User: What surface of U6 snRNA-associated Sm-like protein LSm6 does this antibody Fv cover?

Target: MSRKEALSQFINQIHGRPVAVKLNNGVDYRGVLACLDGYMNICLEQTEEYVNGQLKNKYGDAFIRGNNVLYISTQKRRV

Starting Fv: VH: QVQLVQSGAEVKKPGSSVKVSCKASGYPIKEHFAHWVRQAPGQGLEWIGYILLRAGFTEYNQKFKDKATITADESTNTAYMELSSLRSEDTAVYYCARLGTYGGYWGQGTLVTVSS VL: DIQMTQSPSTLSASVGDRVTITCSASSSLGNIHWYQQKPGKAPKLLIYTTSNLASGVPARFSGSGSGTEFTLTISSLQPDDFATYYCHQMLFIPFTFGQGTKVEVK

Backbone model:
């Protein structure tokens, strides 16, 4: 499986679901993953910005440049 | 209630330009992507591009990159699309839309007719 | 670009028929949306994220599928359902629509 195929499978699993997007600068965005463009930029909906674990801003839709992304993870409910 | 109301139909000559407006009510336009979609007579739907005003960001379908310019104005809560160098094949209904994972809101459409 | 191909392009049916429309994507997708459009009107969202009914959509509509193959079903066609239906992917830019399926009276 190529690296592109593995990434595509992951994105398909999380599309339309809550995610956390961690940026290289340490900022954490949480929202619903809506779309990608050809540069791996990311669209989020219902977006929250966290800095050092603290909520700093709420946005509607957001755009995140792909070159700033460290990783994307799913959001799990606390149990 | 979320509503998108577009400007009226236009008849244009080849080589001219047109600017279609899309006024949003019920939400601040800067917080959500504003999309533009076209439908040529008897044809399907084509996505043109979108703007997220808060981020100062636009993105276009490559097919329309040299044809369309998308802007928005927070003070009037209105999105715009300008089409340049109009040709007869640009004749279509143009829709603005707020599209998302859980729903979508569409303007009523604006017919742009290009004829000599 | 991801191509979305609907089948059939045109479907003749009678009130009460079970109608099935398929949408095939050129690459695997997480989900798709379905729209209904009547002449002179804007598209109306019918199904979002493959299988969820939009607000106010009758229960006779359903959606299913995964990967590259998706289906819209009308369990018992009603007079209000004669329209054109489009599938739509919104994962990868440029967002793309299927070519449409016209459901017309037999």
């Amino acid at each position: 499986m190529s690296r592109k195929e593995a990434l595509s499978q992951f994105i398909n699993q999380i599309h339309g679901r809550p995610v956390a997007v961690k940026l290289n600068n340490g900022v954490d965005y949480r929202g619903v993953l809506a779309c990608l463009d050809g540069y791996m930029n990311i669209c989020l909906e219902q977006t929250e910005e966290y800095v050092n674990g603290q909520l700093k801003n709420k946005y509607g839709d957001a755009f995140i440049r792909g070159n700033n992304v460290l990783y994307i993870s799913t959001q799990k409910r606390r149990v | 209630q979320v509503q998108l109301v577009q400007s009226g139909a236009e008849v244009k000559k080849p080589g001219s330009s047109v600017k279609v407006s899309c006024k949003a009510s019920g939400y601040p336009i800067k917080e959500h992507f504003a999309h533009w979609v076209r439908q040529a007579p008897g044809q399907g739907l084509e996505w043109i591009g979108y703007i997220l005003l808060r981020a100062g960001f636009t993105e276009y379908n490559q097919k329309f990159k040299d044809k369309a310019t998308i802007t928005a104005d927070e003070s009037t809560n209105t999105a715009y699309m300008e089409l340049s160098s109009l040709r007869s094949e640009d004749t279509a209904v143009y829709y603005c839309a707020r599209l998302g994972t859980y729903g979508g809101y569409w303007g009523q459409g604006t017919l742009v007719t290009v004829s000599s | 670009d991801i191509q979305m191909t609907q089948s059939p392009s045109t479907l003749s049916a009678s009130v009460g028929d079970r109608v099935t429309i398929t949408c095939s994507a050129s690459s695997s997708l997480g989900n798709i949306h379905w729209y209904q459009q009547k002449p002179g009107k804007a598209p109306k969202l019918l199904i979002y994220t493959t299988s969820n009914l939009a607000s106010g959509v009758p229960a006779r509509f359903s959606g299913s599928g995964s990967g590259t193959e998706f289906t819209l079903t009308i369990s018992s066609l009603q007079p209000d359902d004669f329209a054109t239906y489009y599938c739509h992917q919104m994962l990868f830019i440029p967002f793309t629509f299927g070519q449409g399926t016209k459901v017309e009276v037999k």

Expert: It covers a helix and the neighbouring strands. The light chain meets N12, H15 and C35 to D37, while the heavy chain lies over E45 and Y59 to F63. Antibody residues carry H: or L:, target residues have no prefix, and numbering is sequential along each chain. All structures and binding effects here are computed, not measured in a laboratory.

User: What do H:F57V, H:G100R and L:G30N do together?

Expert: This mutant is a far better predicted binder than the start and becomes the current lead. L:N30 keeps glycine's backbone hydrogen bond to N12 and adds packing against it, as does L:L91. H:V57 still meets F63, and H:R100 only grazes E45. The fuller cover of N12 may help, but no single mutation can be credited.

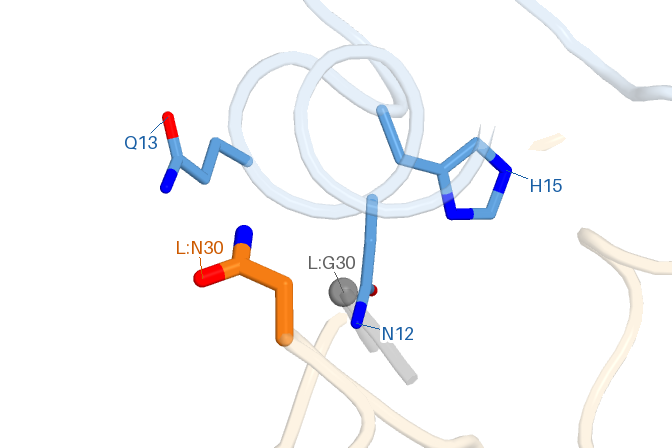
L:G30N is shown with N12, Q13 and H15, with the old side chain gray, the new one orange and target residues blue. In every panel, a dashed line is a polar contact in that particular model; the text counts only contacts that most of the models share.

User: How about H:F33W, H:R54L and L:F92L?

Expert: They fall far behind the current lead in the prediction. H:W33 reaches F63, but leucine at H:54 cannot make arginine's hydrogen bond to the D61 backbone. L:L92 trades S8, N12 and L36 for D37. Either loss could contribute.

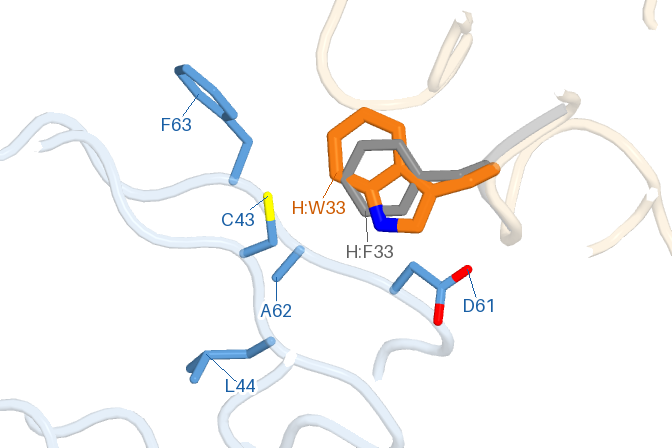
H:F33W is shown with C43, L44 and D61 to F63.

User: And H:L52Y alone?

Expert: It is predicted to be severely damaging. Leucine packs against D61 and A62, whereas the tyrosine mutant cannot be placed reliably. The ring may be too bulky here.

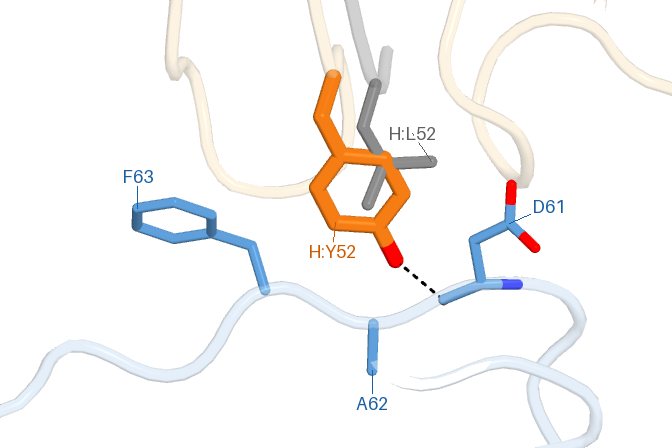
H:L52Y is shown with D61, A62 and F63.

User: What about H:L52I, L:L29E and L:N30D?

Expert: That is a much poorer predicted binder. Isoleucine, branching nearer the backbone, keeps D61 but loses A62. L:E29 remains marginal, and L:D30 holds N12 while adding Q13. Hydrogen bonds to G60, the D61 backbone and H15 disappear elsewhere, suggesting a wider disturbance.

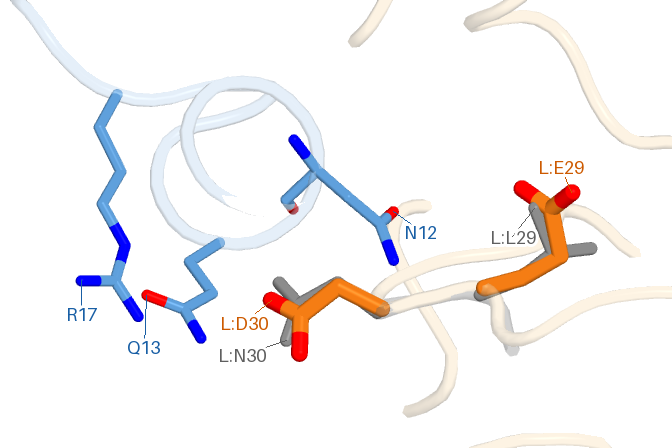
L:N30D and L:L29E are shown with N12, Q13 and R17.

User: How does H:H32Y fare?

Expert: It is predicted to be tolerated, with no clear gain, so the current lead stays. Tyrosine lies against G60 and D61 as histidine does, so either ring seems to serve.

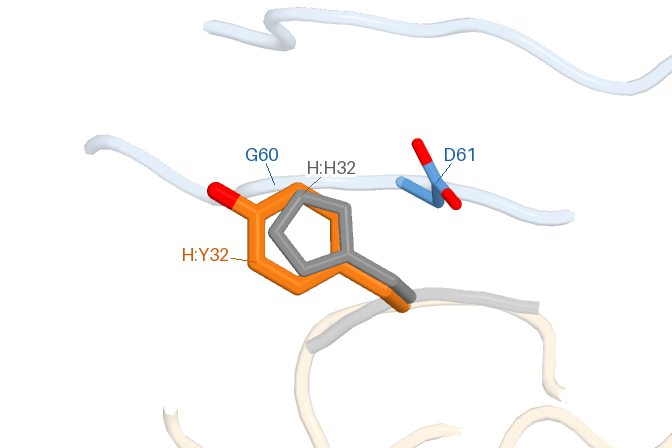
H:H32Y is shown with G60 and D61.

User: What happens with L:S28R, L:L29E and L:N31R?

Expert: The mutant comes out behind in the prediction. Positions L:28 and L:30 lose their backbone bonds to N12, though L:E29 makes one. L:R31 bonds to the Q13 and H15 backbones but brings positive charge near R17, where repulsion may offset that gain.

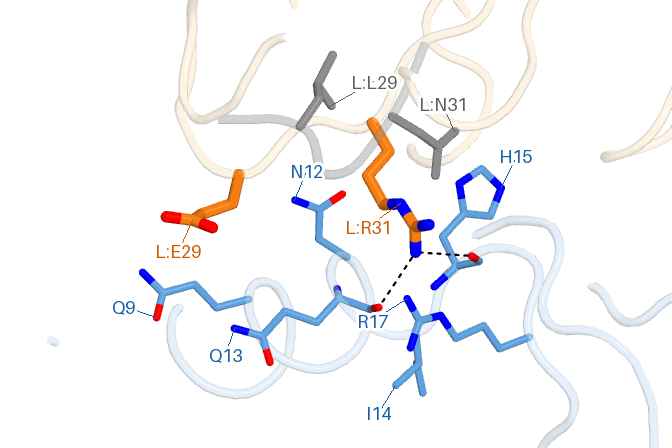
L:N31R and L:L29E are shown with Q9, N12 to H15 and R17.

User: And L:F92P?

Expert: Predicted binding suffers badly. Phenylalanine spans S8, N12 and L36, while proline only brushes L36. Hydrogen bonds to G60, D61 and H15 also go. Proline probably both removes packing and constrains the CDR-L3 backbone.

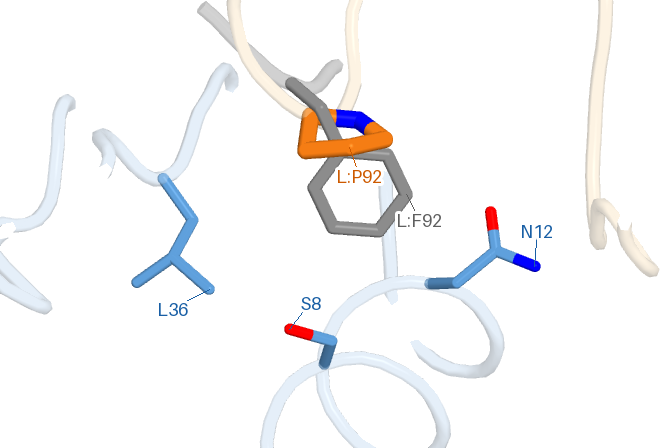
L:F92P is shown with S8, N12 and L36.

User: What does L:L29G do?

Expert: It is predicted to be damaging. Neither residue makes much contact with N12, but L:N30 stops packing on N12 and L:F92 leaves S8. Leucine may support the loop's shape, which flexible glycine would loosen.

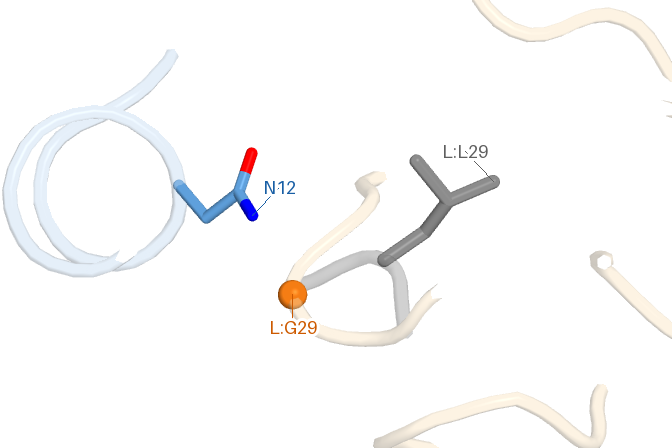
L:L29G is shown with N12.

User: How do H:R100I, L:L91P and L:F92M compare?

Expert: They come out far behind in the prediction. L:P91 loses N12 and the backbone hydrogen bond with L36, plausibly because proline has no amide hydrogen to donate. L:M92 meets I11 instead of phenylalanine's three partners, and H:I100 has no lasting contact. Their separate costs are unknown.

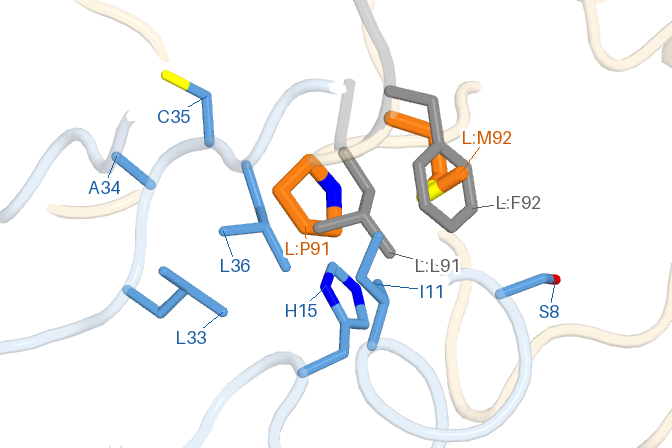
L:L91P and L:F92M are shown with S8, I11, H15 and L33 to L36.

User: What about H:H32N?

Expert: Asparagine makes a poorer predicted binder. It gives up histidine's packing on G60 and D61, and H:E31 loses its bond to G60, although H:R100 gains a salt bridge to D61. Since tyrosine is tolerated, a ring's broad surface seems to matter.

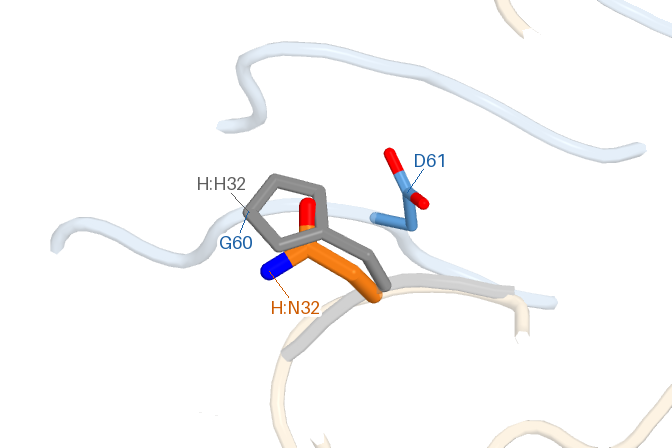
H:H32N is shown with G60 and D61.

User: And L:N30Q?

Expert: It is predicted to be advantageous and becomes the current lead. Glutamine, one carbon longer, keeps the same backbone bond and packing with N12, while L:N31 now bonds to the backbone of H15 instead of its side chain. These contacts do not clearly explain the gain.

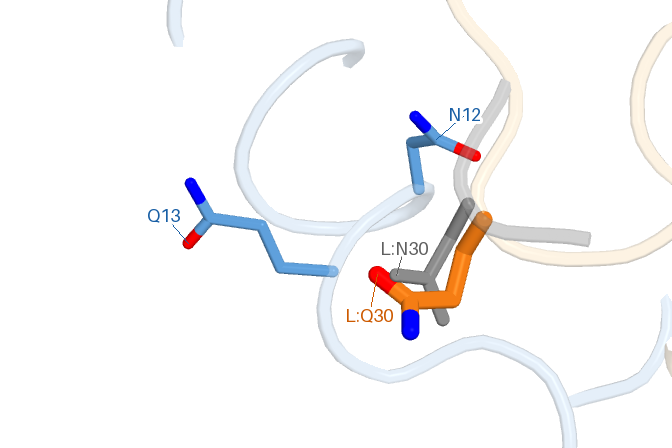
L:N30Q is shown with N12 and Q13.

User: What comes of H:T101V, L:N31F and L:M90N?

Expert: The mutant comes out ahead in the prediction and takes over as the current lead. Valine replaces threonine's hydroxyl with a methyl, losing one E45 hydrogen bond but keeping the backbone one and packing on A34 and E45. L:F31 swaps a bond to H15 for packing against it, and L:N90 stays peripheral. Nonpolar contact may suit these spots, though the mutations are not separated.

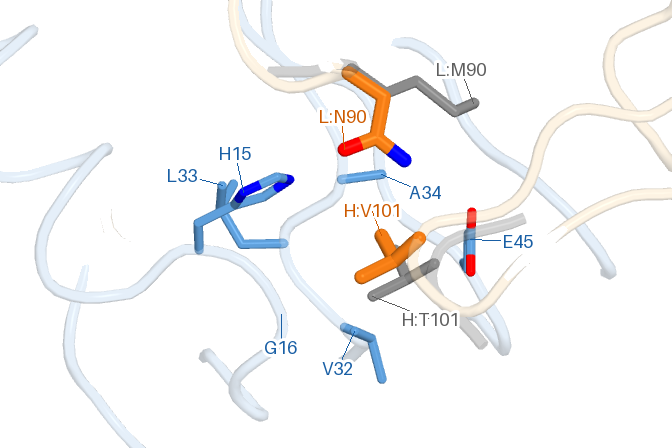
H:T101V and L:M90N are shown with H15, G16, V32 to A34 and E45.

User: How about H:F33S, H:V101I and L:L91Q?

Expert: The prediction puts them far behind, with no dependable bound arrangement. In the current lead, H:F33 covers C43, D61 and A62, H:V101 meets A34 and E45, and L:L91 reaches I11, N12, H15 and C35. Making two of these hydrophobic residues polar may be the problem.

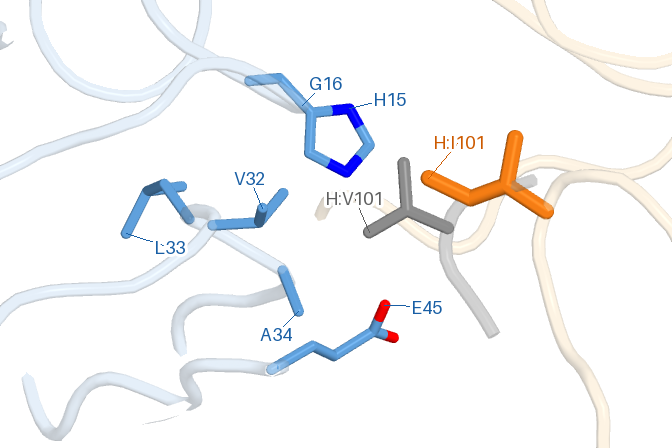
H:V101I is shown with H15, G16, V32 to A34 and E45, with the mutant laid onto the earlier design's pose.

User: And H:F33G, H:R100Y and L:I93R?

Expert: This is a far poorer predicted binder, and its placement is also uncertain. Glycine removes the H:33 side chain, tyrosine replaces a marginal E45 contact, and arginine puts charge where isoleucine packs along C35 to D37. Any could be responsible.

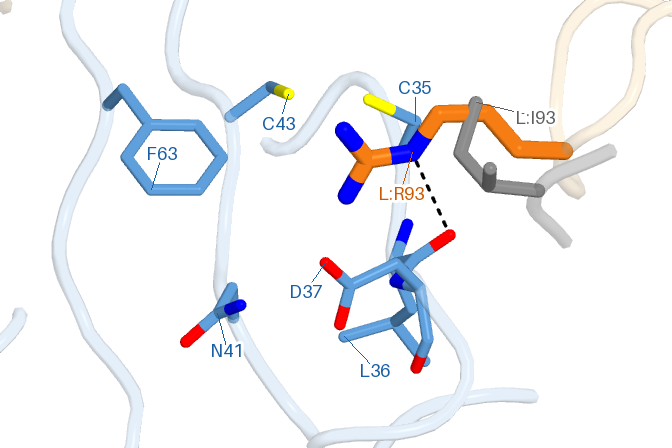
L:I93R is shown with C35 to D37, N41, C43 and F63.

User: What does H:Y50N change?

Expert: Predicted binding is about level, and the current lead stands. Tyrosine packs on C43 and asparagine finds no steady partner, so that contact appears dispensable.

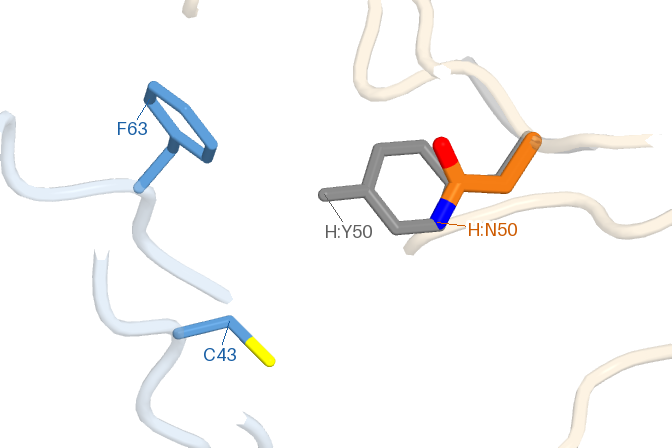
H:Y50N is shown with C43 and F63.

User: What about H:H32Y, H:R100G and L:F31L?

Expert: The combination is predicted to be neutral and is not carried forward. H:Y32 keeps its packing without histidine's hydrogen bond to D61, L:L31 still rests on H15, and H:G100 skims E45 as arginine does. Neither that arginine nor a ring at L:31 looks essential.

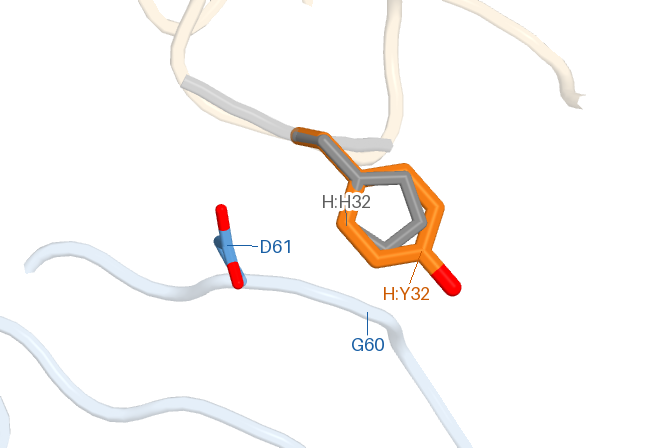
H:H32Y is shown with G60 and D61.

User: And H:L52K, H:Y102N and L:N90H?

Expert: Together they are predicted to be very damaging. Lysine bonds to the D61 backbone but loses A62, and H:E31 loses its G60 bond. H:N102 gives up a faint G16 contact, while L:H90 stays peripheral. This fits a preference for leucine at H:52 without isolating it.

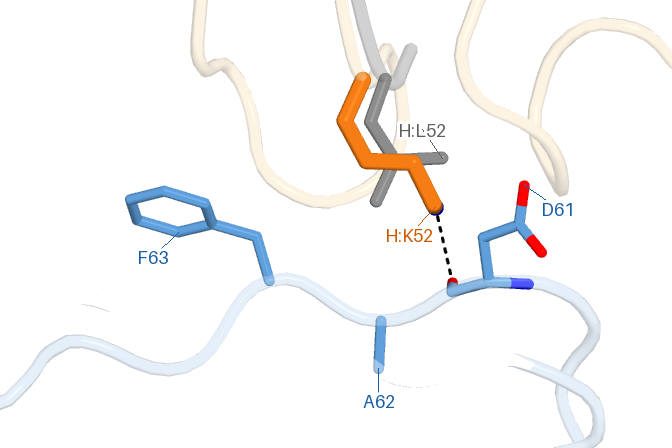
H:L52K is shown with D61, A62 and F63.

User: How does H:F33L fare?

Expert: It is tolerated in the prediction, without displacing the current lead. Leucine loses C43 and A62 but keeps the packing and backbone bond with D61, which may be this position's main job.

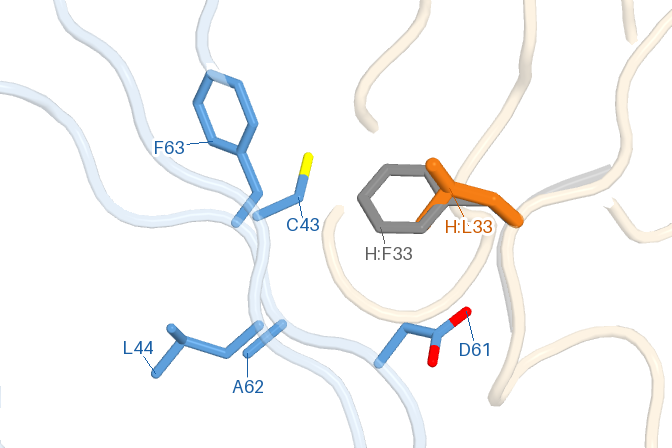
H:F33L is shown with C43, L44 and D61 to F63.

User: Which design is best overall?

Expert: The one carrying H:F57V, H:G100R, H:T101V, L:G30Q, L:N31F and L:M90N. It is a far better predicted binder than the start, with a confidently modelled interface.

Final Fv: VH: QVQLVQSGAEVKKPGSSVKVSCKASGYPIKEHFAHWVRQAPGQGLEWIGYILLRAGVTEYNQKFKDKATITADESTNTAYMELSSLRSEDTAVYYCARLRVYGGYWGQGTLVTVSS VL: DIQMTQSPSTLSASVGDRVTITCSASSSLQFIHWYQQKPGKAPKLLIYTTSNLASGVPARFSGSGSGTEFTLTISSLQPDDFATYYCHQNLFIPFTFGQGTKVEVK

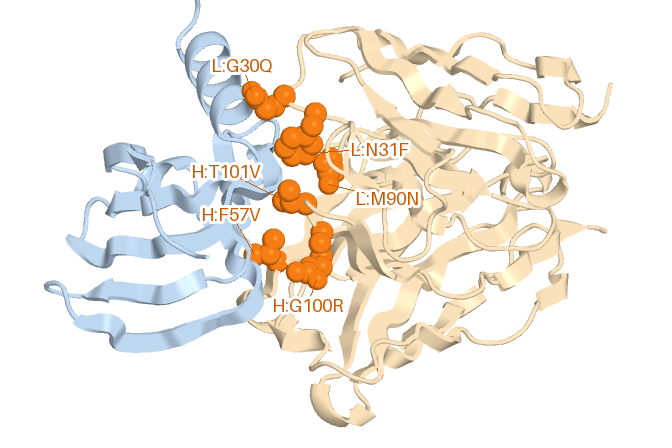
The whole final complex is shown with the target pale blue, the binder pale orange and side chains that differ from the start as orange spheres.

User: So what does this target want from a binder?

Expert: The predictions favor backbone hydrogen bonds surrounded by well-fitted packing. Around G60 to A62, that means a ring at H:32, phenylalanine or leucine at H:33, and leucine at H:52. The best design also keeps H:E31 and H:R54 bonded to this stretch of backbone.

In CDR-L3, they favor hydrophobic L:L91, L:F92 and L:I93, with the outer two bonding to the L36 backbone. Glutamine at L:30 suits N12, with leucine beside it at L:29. Nonpolar residues at L:31 and H:101 appear to suit H15 and A34, though that evidence comes from combined mutations. H:50 and H:100 seem less demanding.

The predictions argue against tyrosine at H:52, asparagine at H:32, glycine at L:29 and proline at L:92. Less certainly, they disfavor proline or glutamine at L:91, very small residues at H:33, and arginine at L:93 or near R17.